Designing a Minibinder for a CRM Domain Protein

A surface that mixes positive charges with exposed hydrocarbon asks a binder to pair the one and cover the other without stranding polar groups. The CRM domain-containing protein from a Thiotrichaceae bacterium presented such a site, with lysine- and arginine-bearing helices beside isoleucine-rich strands.

Target sequence: MAAEEIIHQQQKRKLRSLAHALRPIVTVGGSGLTPAVLNEIELSLNHHELLKIKLSCGDKAARKKVREEICSETGGHLIQEIGGIIVIYRKTKVITKKSKSKKNAPNKRQPGKARIAESRPSRRR

Starting binder, 81 residues: SNYSKEELEKRVRELAVSYGNYLEEAFDYAKREGLISEEQGRRYENFVEDSDLFEEFLSALSDEDLERFYRKYLSLIKKNQ

The predicted pose of the binder on its target:
């Protein structure tokens, strides 16, 4: 995964402050981290650098395994883990693709705004 | 307080889901006011990233100290709304 990027505690603190307004938009249920759920997490991280996930799967040990697997599979960094809720940060690659052949300035989005992919030519901003 | 320790833990946990960003300030209060020892302060320092440490921290507080922690945590949340 990405270079062993070190996220400083002050940066994590800022990310936690941004995360407090998020709602958990992904839930990992009793079936665990299925390919469908993992894909949903991946798509969400492509649009938002900061993602809050509810772990409603199994006991504490199962939730810990799922959290570790999410971070390993997505390359996301664990920012917070409290009460079955985790917050993951992954820097978004702004340069892709597709939605427009004409590339403008990067879409300026602040981390921590939980927006499900809602209209896709995210361009402005 | 009219809450059992179990109920106080539940309430702190529920607040932490939405307001985890104030837990570090509440933890600093717990250290400053002696609700936990210096050794416990080092042990639990990163509990916002480790739910097992978070639960261990809650369990380590007496009923009285957990209530003080809860009240401080609530006040930090309200003060910053």

Binding was never measured here, and all structures and outcomes came from computational prediction. Each variant carried one mutation in the binder and was compared with the baseline, the best design so far.

After Val17→Trp, the modelled interface was plausibly less stable. Val17, in the binder's first helix, had rested against target Ile85. The variant had no reliable docked position, so crowding by the large indole ring could only be inferred.

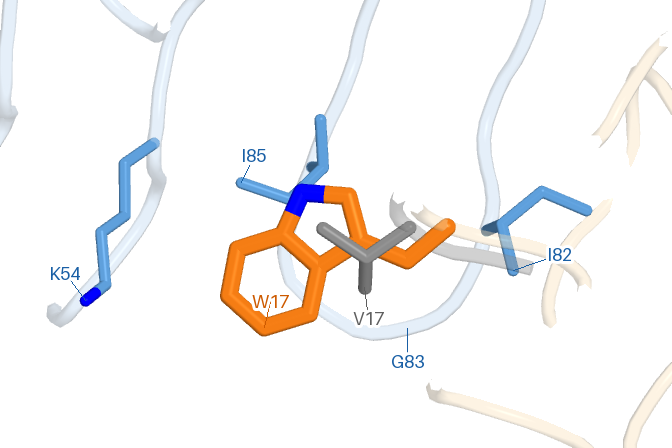
Val17→Trp near target Lys54, Ile82, Gly83 and Ile85, with the old side chain gray, the new one orange and target residues blue. Dashes in these pictures mark polar contacts in a single prediction; the discussion ignores those that don't recur across predictions.

When Asp50→Lys was made, predicted binding went down. This loop aspartate had lain near target Glu81, a like charge, so reversal might have seemed attractive. Yet no dependable complex emerged. Perhaps the site's overall positive charge mattered more than one acidic neighbor.

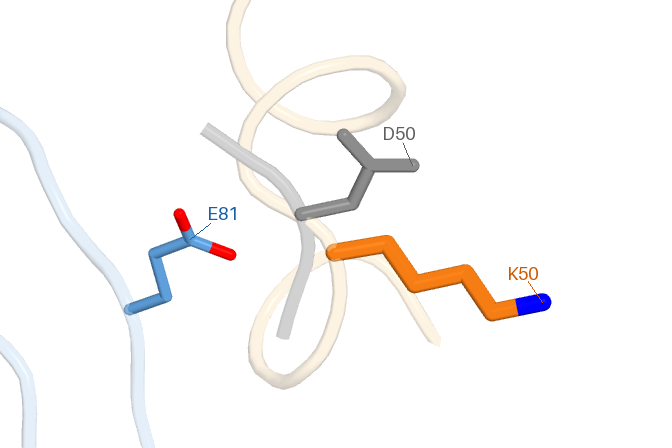
Asp50→Lys beside target Glu81.

For Tyr19→Ala, the prediction was essentially no change in affinity. The loop tyrosine had leaned on target His20, whereas alanine made no lasting contact. The ring apparently contributed little, and the baseline kept tyrosine.

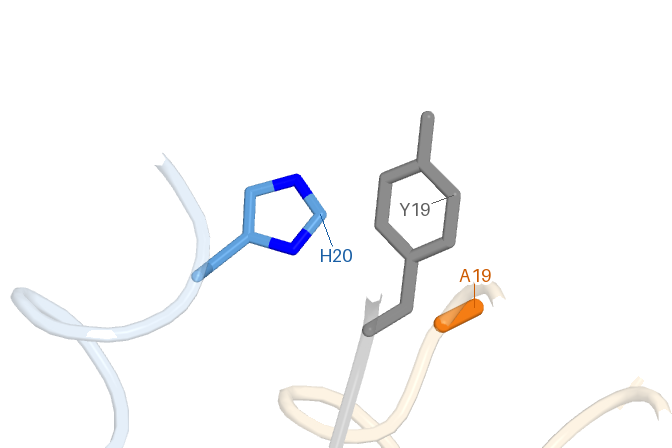
Tyr19→Ala beside target His20.

The Leu23→Lys variant, modelled with the target, seemed a weaker binder. Leu23, in the second helix, had touched target Ile82, and with lysine the binder could not be placed with confidence. A charge may have been costly beside that nonpolar side chain.

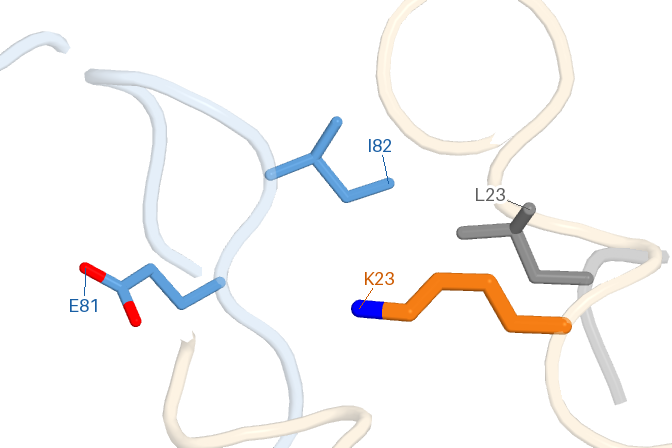
Leu23→Lys near target Glu81 and Ile82.

Glu24→Tyr left the predicted interface plausibly less stable. From the second helix, the glutamate had formed salt bridges with target Arg13 and Arg16. Neutral tyrosine could not supply that charge pairing, which may explain why the docking became uncertain.

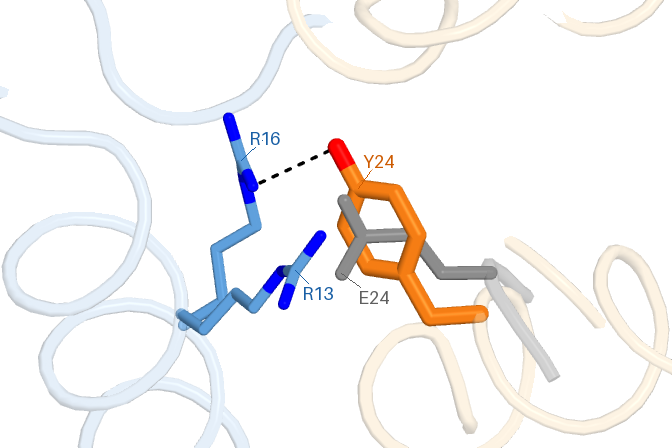
Glu24→Tyr near target Arg13 and Arg16.

With Ala16→Tyr, computed binding went down. The first-helix alanine had set its methyl group against target Ile82. No trustworthy arrangement was found for the variant, suggesting too little room for an aromatic ring.

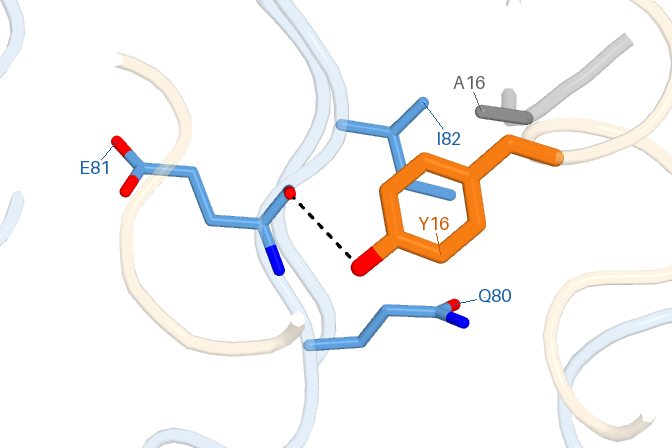
Ala16→Tyr near target Gln80, Glu81 and Ile82.

The predicted outcome of Leu23→Val was about the same affinity. The shorter valine gave up steady contact with target Ile82, which therefore seemed dispensable from this position. The earlier trouble with lysine more likely reflected what it added than what it removed. Leucine stayed in the baseline.

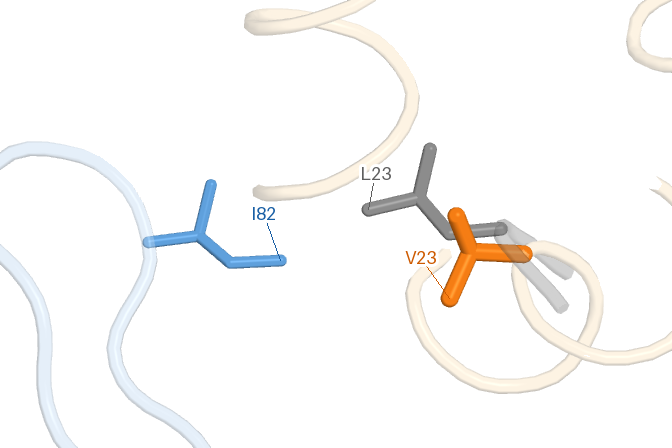
Leu23→Val beside target Ile82.

In the modelled complex, the Asn21→His variant appeared to be a stronger binder. At the start of the second helix, histidine lay against target Arg16, Ser17 and His20, just as asparagine had, while binder Val48 gained contact with target Gln80. The flat imidazole ring may have fitted the same patch more closely, although the unchanged partners left the cause open. This variant became the baseline.

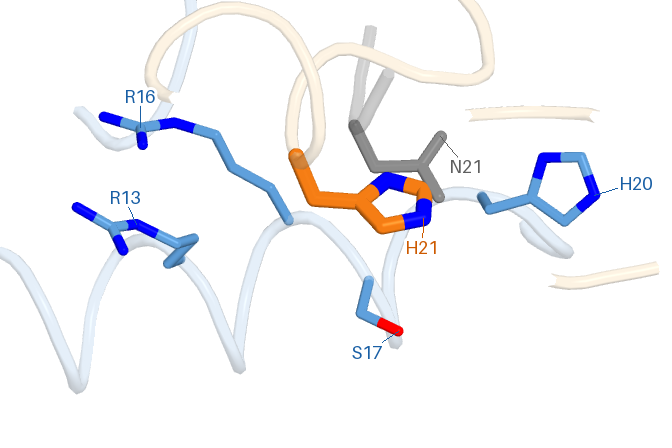
Asn21→His among target Arg13, Arg16, Ser17 and His20.

After Arg13→Glu in the binder's first helix, the computed interface was plausibly more stable. The arginine had only grazed target Ile82. Glutamate settled against target Gly83 and hydrogen-bonded to its backbone, and binder Glu55 gained a salt bridge with target Lys60. A carboxylate can accept a hydrogen bond from a loop's exposed amide, and it probably also suited the basic target better. The mutation was carried forward with His21.

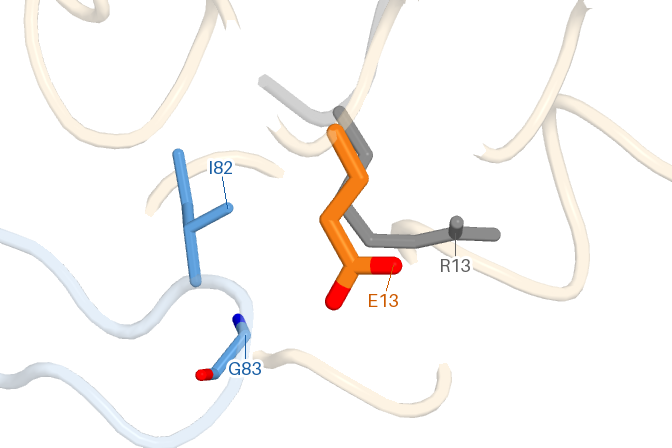
Binder Arg13→Glu near target Ile82 and Gly83.

When Val17→Glu was introduced, predicted binding fell. Valine had touched target Ile85, and by this stage its backbone also hydrogen-bonded to target Gln80. Glutamate kept the Ile85 contact but exchanged that bond for one to the backbone of target Gly84. Binder Glu24 gained packing on target Arg16, and binder Asp28 paired with target Arg13. These gains evidently did not repay the losses, as binder Glu13 left target Gly83 and binder Val48 left target Gln80.

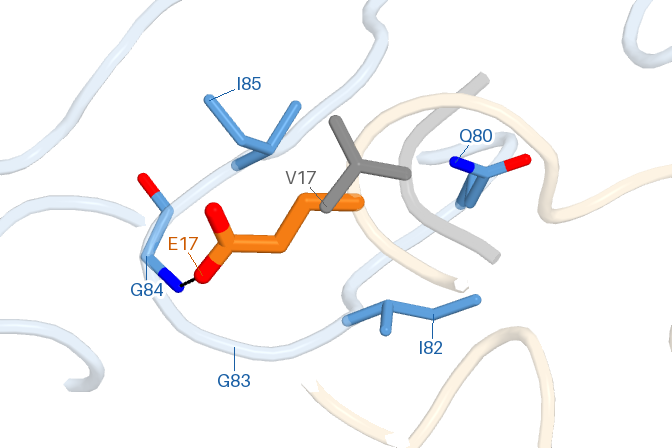
Val17→Glu near target Gln80, Ile82, Gly83, Gly84 and Ile85.

For Val48→Tyr, the prediction was a large loss of affinity. This third-helix valine had fitted against target Arg16 and Gln80 and made a main-chain hydrogen bond with target Glu81. Tyrosine preserved all but the Gln80 contact. Elsewhere, binder Val17 lost its bond to Gln80, binder His21 parted from Arg16, and binder Asp50 lost a salt bridge it had by then formed with target Lys64. The bulky ring seemed to unsettle the interface well beyond its own position.

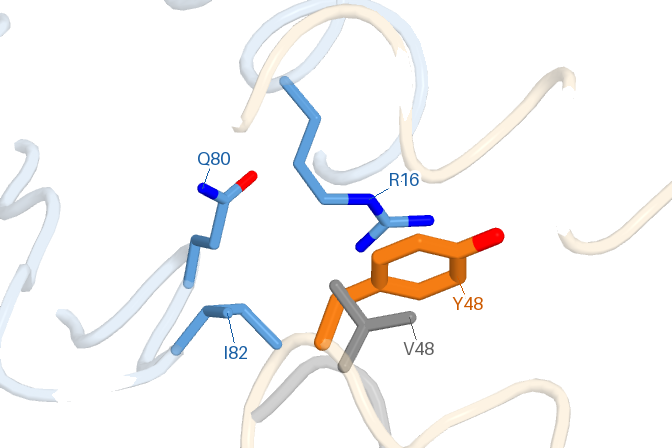
Val48→Tyr near target Arg16, Gln80 and Ile82.

The Phe54→Ala variant was seemingly a far weaker binder in the model. Phe54, in the fourth helix, had covered target Ile82, with which alanine kept no steady contact. Binder Val48 traded target Gln80 for Ile82, and binder Glu24 gained packing on target Arg16, but the hydrogen bonds from binder Glu13 and Val17 disappeared. Removing the ring probably left a hydrophobic gap that rearrangement could not make good.

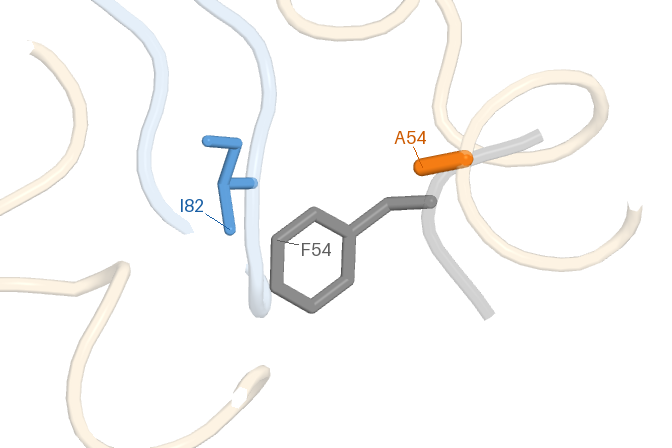
Phe54→Ala beside target Ile82.

Following Glu13→Val, the predicted interface was plausibly less stable. Valine merely brushed target Ile82 and Gly83 and could not reproduce glutamate's hydrogen bond, and binder Val48 lost target Gln80. With arginine and valine both faring worse, glutamate's advantage appeared to go beyond removing a positive charge.

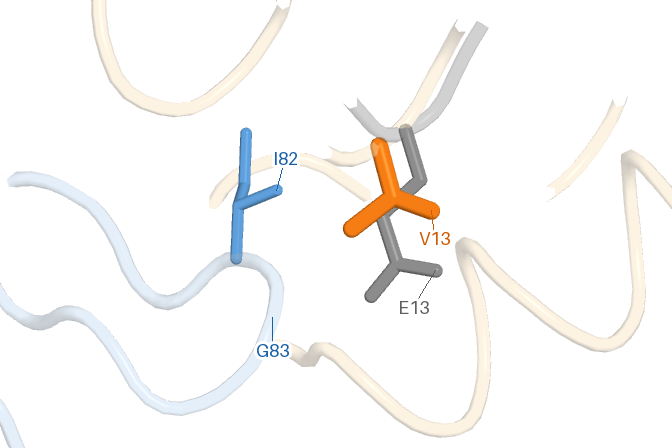
Glu13→Val near target Ile82 and Gly83.

With Phe54→Asn, computed binding dropped sharply. A small polar amide replaced the ring that had rested on target Ile82, and no convincing complex was obtained. Together with the alanine result, this pointed to a need for a large nonpolar side chain.

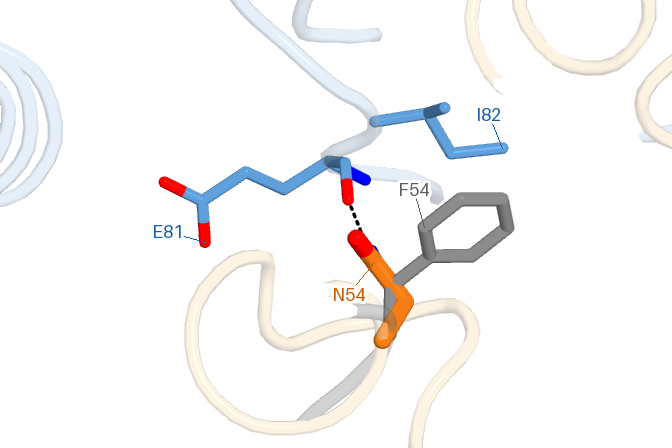
Phe54→Asn near target Glu81 and Ile82.

The predicted outcome of Glu49→Asp was a large loss of affinity. From the third helix, Glu49 had lain along target Lys12 and formed salt bridges with it and target Arg16. Aspartate retained the charge, yet the binder's placement became unreliable. Being one methylene shorter, it may have lacked the reach, and it also supports a helix less well.

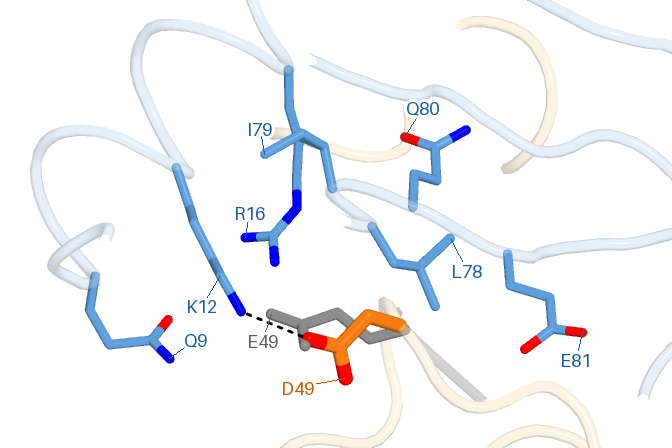
Glu49→Asp near target Gln9, Lys12, Arg16, Leu78, Ile79, Gln80 and Glu81.

Modelled against the target, the Val17→His variant looked a weaker binder. Histidine kept valine's contact with target Ile85, and it both touched target Ile82 and hydrogen-bonded to its backbone. However, the backbone bond to target Gln80 vanished, as did binder Glu13's bond to target Gly83 and binder Val48's contact with Gln80. The new local interactions apparently came at the neighbors' expense.

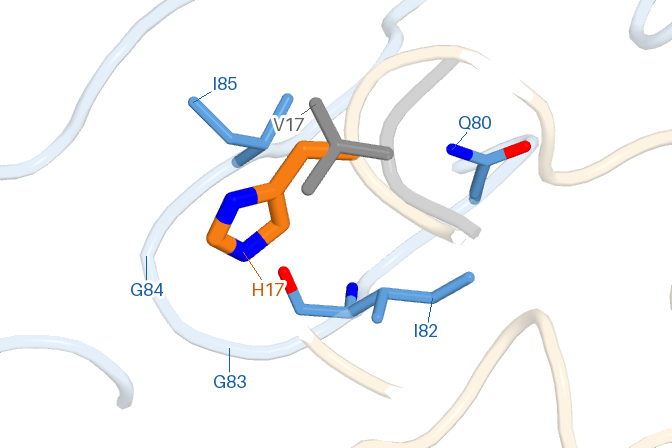
Val17→His near target Gln80, Ile82, Gly83, Gly84 and Ile85.

After Val17→Leu, the computed interface was plausibly much less stable. Leucine touched target Ile82 as well as Ile85, and binder Asp28 paired with target Arg13. Yet position 17 lost its backbone bond to target Gln80, binder Val48 also left Gln80, and binder Glu13 left target Gly83. Every replacement tried here was larger than valine, suggesting a tight space, though the contacts did not explain why leucine cost the most.

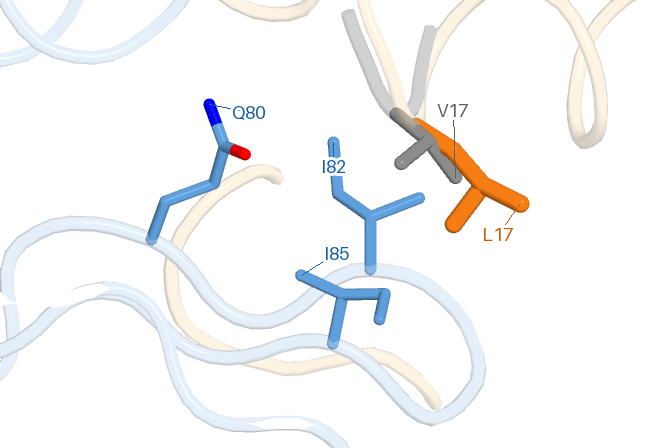
Val17→Leu near target Gln80, Ile82 and Ile85.

When Gly20→Ala was made, predicted binding went up. Glycine, in the second helix, had made only glancing contact with target Arg16 and Gln80, and alanine added an equally light touch on target Ile82. Such faint contacts hardly explained the gain. The methyl group may have filled a small void or steadied the helix, since alanine favors helices far more than glycine does. The mutation was kept.

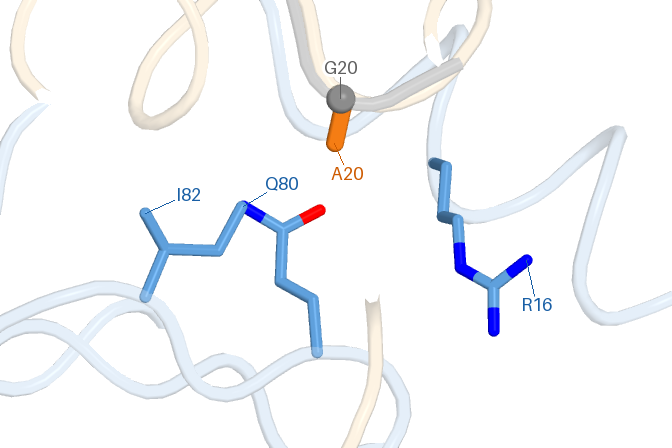
Gly20→Ala near target Arg16, Gln80 and Ile82, with the earlier binder superimposed on the new pose.

That variant was the best overall. Combining Arg13→Glu, Gly20→Ala and Asn21→His, it had a confidently modelled interface and was predicted to bind far better than the starting design.

Final binder: SNYSKEELEKRVEELAVSYAHYLEEAFDYAKREGLISEEQGRRYENFVEDSDLFEEFLSALSDEDLERFYRKYLSLIKKNQ

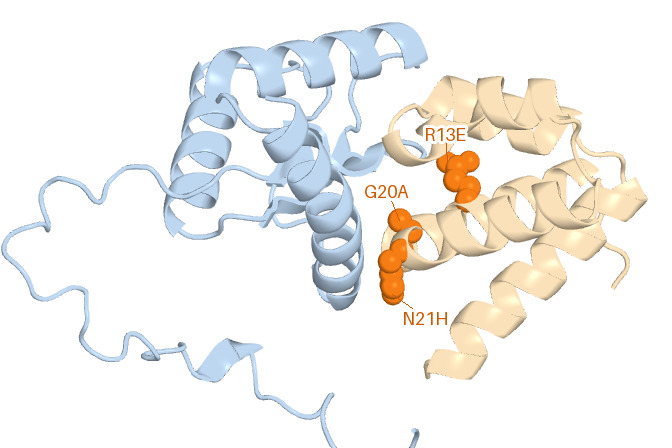
The whole final complex, with the target pale blue, the binder pale orange and side chains that differ from the start as orange spheres.

The predictions favored a close nonpolar fit around target Ile82 and Ile85, with a large ring at binder position 54, alanine at 16 and 20, and valine at 17. Valine was also preferred to tyrosine at 48, where the binder's backbone, along with that of its Ser51, hydrogen-bonded to target Glu81. Histidine suited position 21, against target Arg16, Ser17 and His20. Glutamate suited position 13, beside target Gly83, although its hydrogen bond there was not seen in the final model.

Around this center, the predictions favored acids facing the target's bases: binder Glu24 for target Arg13 and Arg16, and the full length of binder Glu49 for target Lys12 and Arg16. Binder Asp50 and Asp52 paired with target Lys64, and binder Glu55 with target Lys60, though the latter two acids were never varied. Binder positions 19 and 23 tolerated smaller nonpolar residues. The changes to avoid, by these predictions, were added bulk at 16, 17 or 48, lysine at 23 or 50, a small residue at 54, and removing the charge at 24 or shortening the acid at 49.